# Side-chain recognition between a minibinder and alpha-ribazole phosphatase

The target, alpha-ribazole phosphatase: MEIYLIRHTKPDCDTGICYGQADIEISGTEEELNSIKNKLTNTKKAIYYTSPLKRCLKLAEYLGNSKFISDKRIMEINFGDWELKKWTLIENQEIFQNWRNNFVEVSCPNGESFLDLYQRSIEFFEEIIKKDHQEVAIVTHAGVIRCILSYILEIPLKKVPNLQIDYGSVSKIKILDYVTKVEYINK

The starting minibinder, 63 residues long: MKRTYEAELRRIVPLDEDKGLYLANFWVFAPDGRRDFFRPLKIDAAEADALRPYKGKRVTVTL

Folding the sequences together gives this model.
């Protein structure tokens, strides 16, 4: 099985604004969407899965010719009360210091921890790899992609921010009988 | 509160190696033998070393 991990294009949002599950509009042009499509080789028969957030749905619709399966488990981390606030204001909160010191296990206020994101992302991934598909494309968010790659590569979960996953990037995985290979990251 | 389950150990992933913390990732089975739910379990380094030979095998877990 070959799996493409696709991060959505840049959302239409001011810089320095926190968003995770906030359903922000996409700003991606047709040229940007086509650029991502050109990174995908031989995907005519690929099964498309997508986050239900608009920034992923619009890309999945373009890439999969409106044929895709939506799954809530591959939504971005829920930042809870921090959603749509300026990071500069969030950083002044005492609870932010606790979260920064252990973002893996400490939940955002009324939101998720990174471990919560990991559990639902890897549950989804482990279900996908059991299916009888030759090619799968997963349109999702940087947090989900980092979780999946950390799981495969056994990277310490606290160190996943070291993985660069750009807007519109593609990462490729091959599932073989005895090994899971990462072909490329952040292309 | 705690219960014993049949499970398959999928992977062991580091959580924080400086603290000797790992995640053991299990598929937990229903009584009928189908996959029921996925559970990452936080474990220490000694538990991780003990579990590594059982990767891909059926085990009993208490959750």
């Amino acid at each position: 099985m070959e799996i493409y991990l696709i991060r959505h294009t840049k959302p239409d949002c001011d810089t320095g604004i926190c968003y995770g599950q906030a359903d922000i509009e996409i700003s991606g042009t047709e040229e940007e969407l086509n650029s991502i499509k050109n990174k995908l080789t031989n995907t005519k028969k690929a099964i498309y899965y997508t986050s239900p957030l608009k920034r992923c749905l619009k890309l999945a619709e373009y890439l999969g010719n409106s044929k895709f399966i939506s799954d809530k488990r591959i939504m971005e981390i829920n930042f809870g009360d921090w959603e749509l606030k300026k990071w500069t204001l969030i950083e002044n909160q005492e609870i932010f210091q606790n979260w920064r010191n252990n973002f893996v296990e400490v939940s955002c206020p009324n939101g998720e921890s990174f471990l919560d994101l990991y559990q639902r992302s890897i549950e989804f991934f482990e279900e996908i790899i059991k299916k009888d598909h030759q090619e799968v494309a997963i349109v999702t968010h940087a947090g989900v992609i980092r979780c999946i790659l950390s799981y495969i590569l056994e990277i310490p979960l606290k160190k996943v921010p070291n993985l660069q996953i750009d807007y519109g990037s593609v990462s490729k995985i091959k599932i073989l009988d005895y090994v899971t290979k990462v072909e490329y990251i952040n292309k | 509160m705690k219960r014993t389950y049949e499970a398959e150990l999928r992977r062991i992933v580091p959580l924080d190696e400086d603290k000797g913390l790992y995640l053991a990732n299990f598929w937990v089975f229903a009584p009928d033998g189908r996959r029921d739910f996925f559970r990452p379990l936080k474990i220490d380094a000694a538990e991780a070393d003990a579990l590594r030979p059982y990767k891909g095998k059926r085990v009993t877990v208490t959750l």

The site on the target is largely helical. L115, Y118, I122 and Y151 form a nonpolar and aromatic patch, bordered by acidic E123, E126 and E127 and by K130. The target's E154 to K158 segment offers backbone hydrogen bonds, and a separate loop supplies V104 and E105. The binder meets this surface with three strands and nearby loops.

All structures and binding outcomes here are predicted, and none is measured. Each step mutates the current lead, initially the starting binder.

## D16A

The D16A mutation is predicted to bind worse and is set aside. D16, in the binder's first strand, lies against target K158 and forms a salt bridge with it. Alanine has no charge and hardly reaches the lysine, so the lost ion pair is the likely cost.

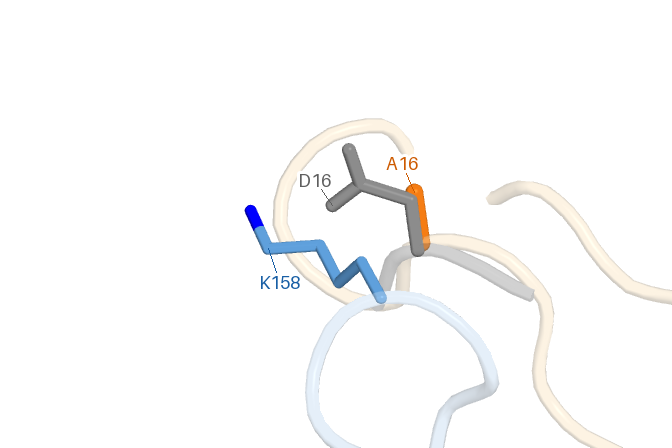
D16A beside target K158, with the old side chain gray, the new one orange and the target residue blue. Dashes in these pictures mark polar contacts in a single prediction; the description keeps to bonds found in a majority of the models.

## K42R

With K42R, predicted affinity is essentially unchanged, and the lead keeps its lysine. Either side chain reaches from the third strand to form a salt bridge with target E105, which suggests that the larger guanidinium group adds little here.

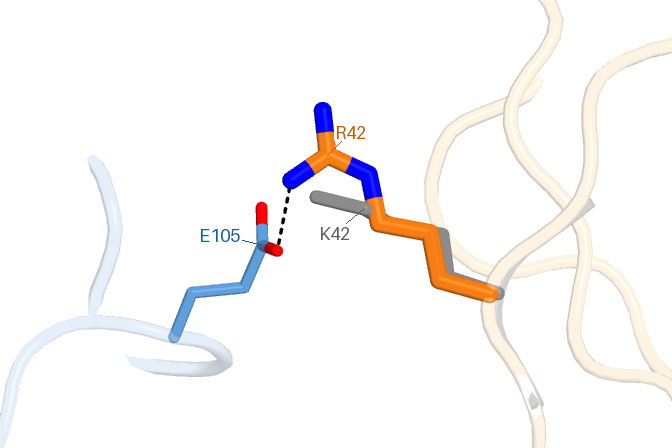
K42R next to target E105.

## D16R/N25K

Predicted affinity decreases sharply for D16R/N25K, and the pair is dropped. The variant cannot be placed reliably, so only the old contacts offer clues. Arginine would bring a like charge to target K158. In the second strand, lysine would put a charge where N25 hydrogen-bonds to target Y118 and rests against Y151. Either could be responsible.

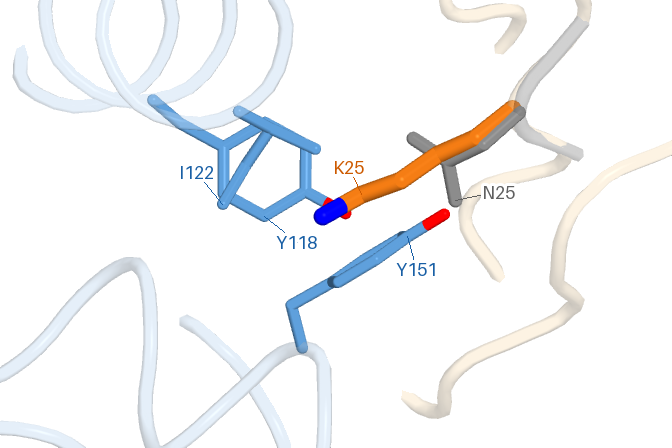
N25K overlaid on the lead's pose, with target Y118, I122 and Y151.

## R11W

R11W alone is predicted to bind far worse and is not kept. The first-strand arginine lies against target Y151, whereas the tryptophan variant has no dependable binding geometry. A rigid, bulky ring may fit poorly where a flexible, positive chain is accommodated.

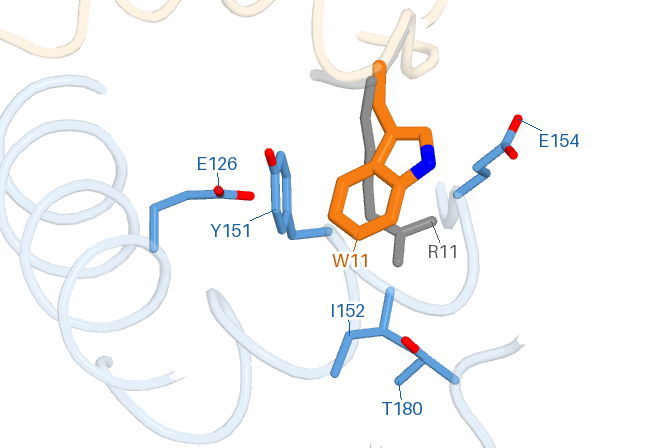
R11W among target E126, Y151, I152, E154 and T180.

## E17M/N25I

Combining E17M and N25I brings a large decrease in predicted affinity, leaving the lead as it is. Loop residue 17 touches target P156 before and after. Isoleucine at 25 retains target Y151 but loses both the hydrogen bond and the packing with Y118, and binder L23 also leaves that tyrosine. Among other shifts, binder R35 gains a salt bridge to target E127 but approaches target R73. Disengagement from Y118 is a plausible cause, though neither mutation is tested alone.

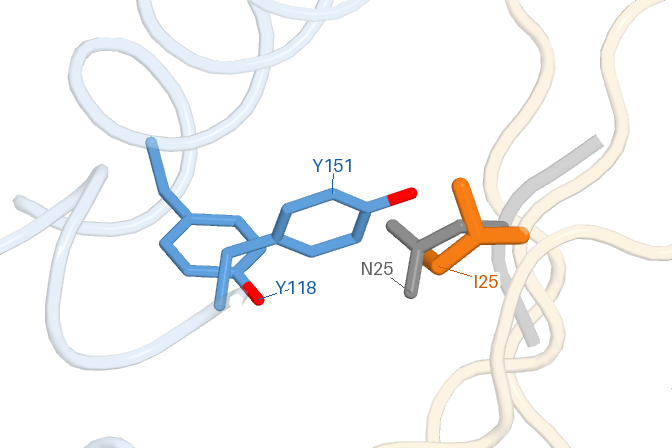
N25I with target Y118 and Y151.

## R11A/L15F/W27R/K42E

The R11A/L15F/W27R/K42E variant is predicted to bind much worse and is discarded. No trustworthy arrangement emerges. Judging from the lead, K42E turns attraction to target E105 into repulsion, R11A shortens the chain covering target Y151, L15F adds bulk by target V104, and W27R removes a ring from the acidic helix. Their effects cannot be separated.

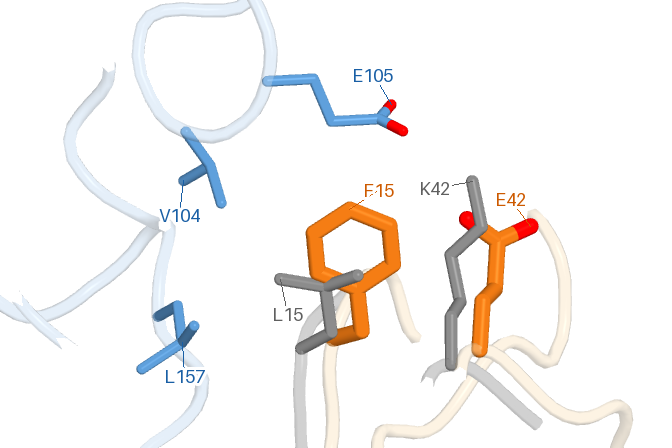
L15F and K42E near target V104, E105 and L157.

## D16Y/W27Y/R35M/P40N

A steep decrease in predicted affinity rules out D16Y/W27Y/R35M/P40N. Its new contacts are uncertain. R35M would relieve a like-charge approach to target K130, but D16Y removes the charge that pairs with K158. The other mutations disturb W27, on target E123, E126 and E127, and P40, on target Y118 and Q119. Any relief appears to be outweighed.

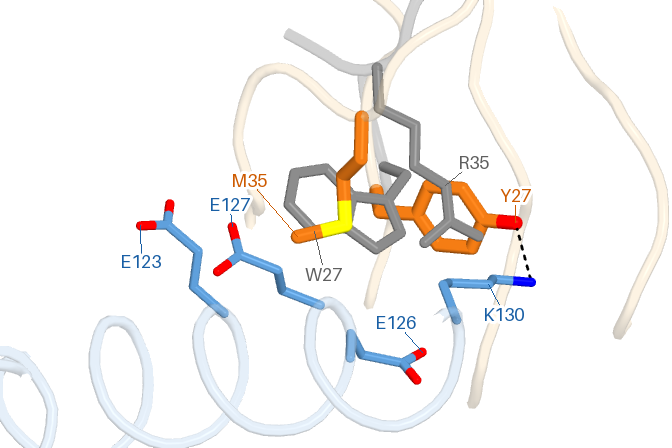
W27Y and R35M alongside target E123, E126, E127 and K130.

## R10N/R11N/L15M/L23E

Together, R10N/R11N/L15M/L23E greatly decrease predicted affinity, and none is carried forward. The complex is too uncertain to inspect. In the lead, R10 pairs with target E126, R11 covers Y151, L15 meets V104 and L157, and L23 sits on L115 and Y118. Losing the ion pair and putting a carboxylate on the nonpolar patch are both plausible penalties.

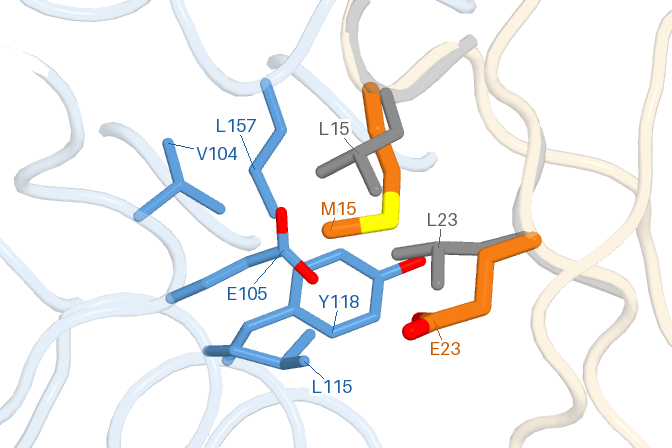
L15M and L23E overlaid on the lead's pose, with target V104, E105, L115, Y118 and L157.

## R10V/P14A

R10V/P14A is predicted to bind far worse, so the lead stands. Valine gives up the salt bridge to target E126 and only grazes it. Alanine at 14 keeps the backbone hydrogen bond to target L157 and the contact with P156, but loses E154. Along the same strand, binder V13 leaves target Y151 and binder L15 stops packing against L157. New hydrogen bonds from binder R11 to the target backbone apparently do not compensate.

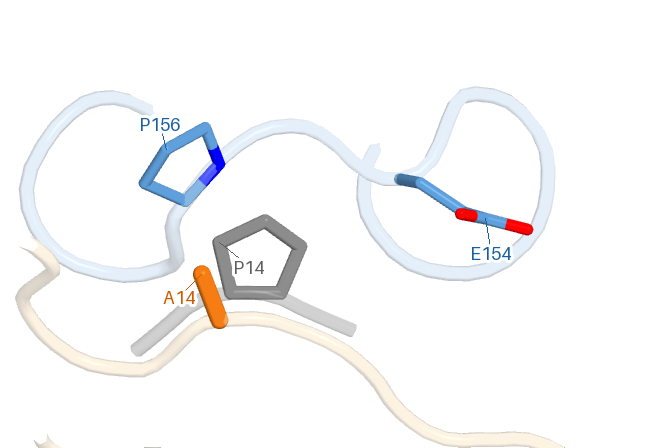
P14A beside target E154 and P156.

## L15I

Predicted affinity increases with L15I, and this variant becomes the current lead. Isoleucine keeps the contact with target V104 and the backbone hydrogen bonds to L157 and K158. It no longer packs against target L157, but binder V13 now does, and binder K55 gains a salt bridge to target E154. Beta-branched residues favor extended backbones, so isoleucine may help seat the first strand.

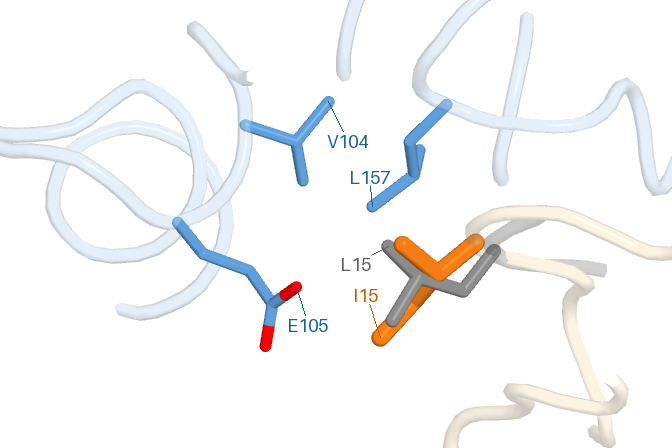
L15I with target V104, E105 and L157.

## V13L/P14I/N25Y/F38R

The V13L/P14I/N25Y/F38R variant is predicted to bind much worse than the new lead and is dropped. It finds no reliable placement. V13 and P14 normally fit against the target from Y151 to L157, N25 bonds to target Y118, and F38 covers target I122, E123 and E126. Larger side chains may crowd the first three positions, while arginine would bring charge onto I122.

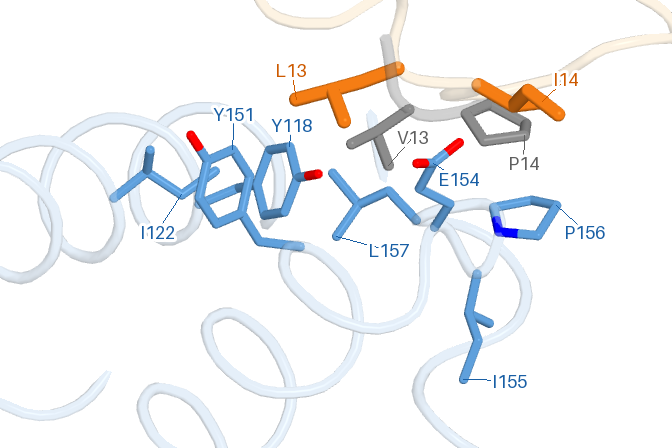
V13L and P14I with target residues including Y151, E154, P156 and L157.

## L23W/N25M

For L23W/N25M, predicted affinity decreases greatly, and neither mutation is retained. Tryptophan holds target L115 but loses Y118. Methionine touches target Y118, I122 and Y151, yet lacks the asparagine's hydrogen bond. Binder I15 also loses target V104 and its backbone bond to K158, suggesting that extra bulk on the second strand displaces the first.

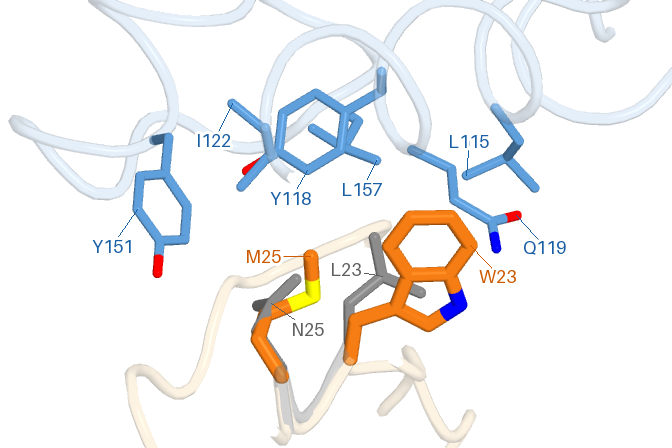
L23W and N25M with target residues including L115, Y118, I122 and Y151.

## R11K/R35H

R11K/R35H is predicted to bind better, and both mutations join L15I in the current lead. Lysine stays on target Y151 and exchanges a hydrogen bond to the I152 backbone for a salt bridge with E154. Histidine at loop position 35 makes no lasting target contact, ending the like-charge approach to K130. Binder F38 also spreads onto target Y118 and Q119, while W27 trades target E123 for K130. Better charge matching may explain the gain, but neither mutation can be credited alone.

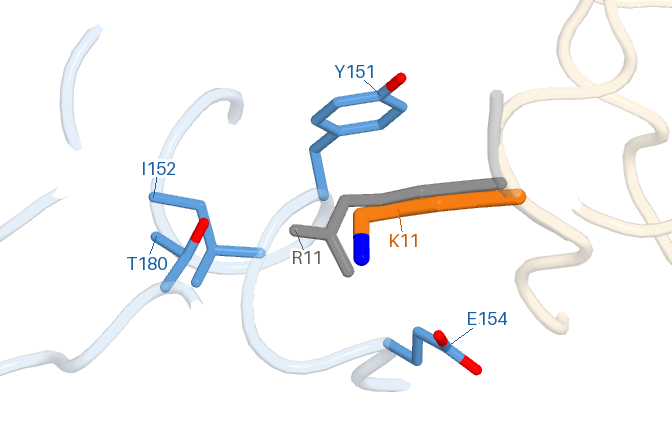
R11K among target Y151, I152, E154 and T180.

## L23R

The single mutation L23R causes a large decrease in predicted affinity and is rejected. Leucine rests on target L115 and Y118, while the arginine variant has no well-defined bound position. The cost of burying a long, charged side chain on that patch is the probable reason.

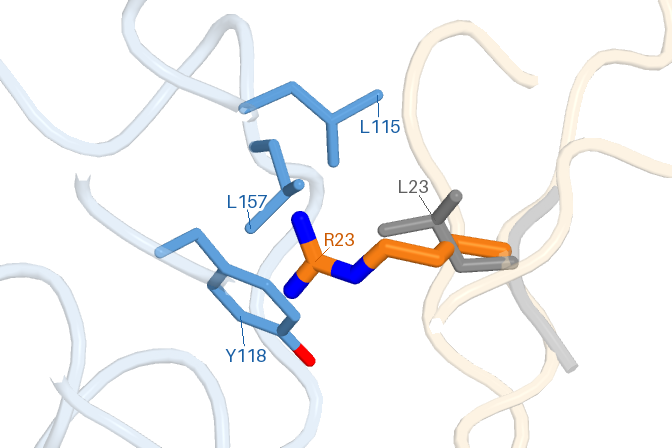
L23R overlaid on the lead's pose, with target L115, Y118 and L157.

## K11R/R39K/P40A/K55R

With K11R/R39K/P40A/K55R, predicted affinity increases, and the variant takes over as lead. The restored R11 lies against target Y151 and I152 but gives up its bridge to E154, which residue 55 still engages. Residue 39 only brushes target Q119 in either form. A40 keeps target Y118 and hydrogen-bonds through its backbone to Q119, as binder F38 now does too. Unlike proline, alanine has a backbone NH and suits a regular strand, which may improve the fit, although its share is not isolated.

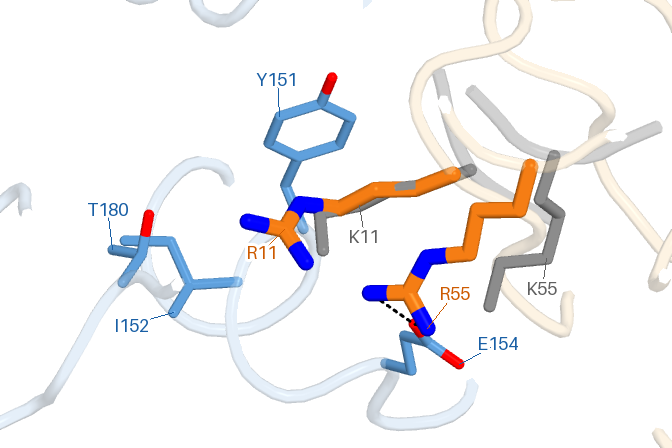
K11R and K55R near target Y151, I152, E154 and T180.

## The resulting design

This last lead is the best overall and is predicted to bind far better than the start, with a confidently modelled interface. It carries L15I/R35H/R39K/P40A/K55R.

Its sequence: MKRTYEAELRRIVPIDEDKGLYLANFWVFAPDGRHDFFKALKIDAAEADALRPYRGKRVTVTL

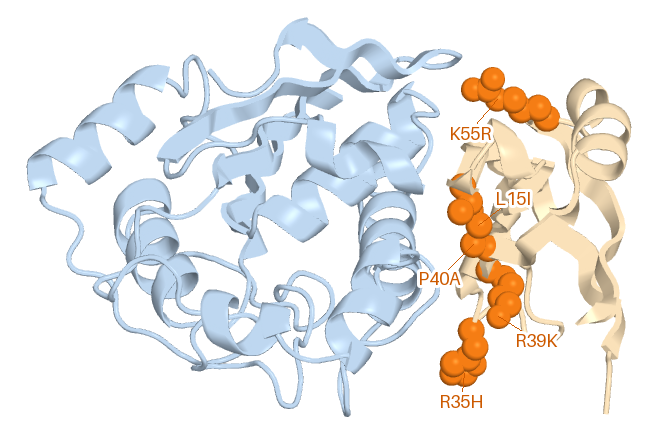
The whole final complex, with the target pale blue, the binder pale orange and side chains that differ from the start as orange spheres.

## What this target wants from a binder

The predictions favor a first strand whose positions 14 and 15 hydrogen-bond to the backbone of target L157 and K158, with isoleucine preferred to leucine at 15. Over the central patch they favor nonpolar V13, L23 and F38, plus a compact polar N25 that bonds to target Y118. Binder W27 covers the neighboring charged helix surface. Every replacement at 13, 25, 27 or 38 accompanies a predicted loss, though always alongside other mutations.

At the rim, the predictions favor complementary charges: binder D16 for target K158, R10 for E126, lysine or arginine at 42 for E105, and either at 55 for E154. Position 11 accepts lysine or arginine against target Y151. Histidine at 35 and alanine at 40 belong to favorable combinations.

The clearest things to avoid are arginine at 23, tryptophan at 11 and loss of the acid at 16. With less certainty, the predictions also disfavor extra bulk at 23 and 25 together, and like charges facing each other across the rim.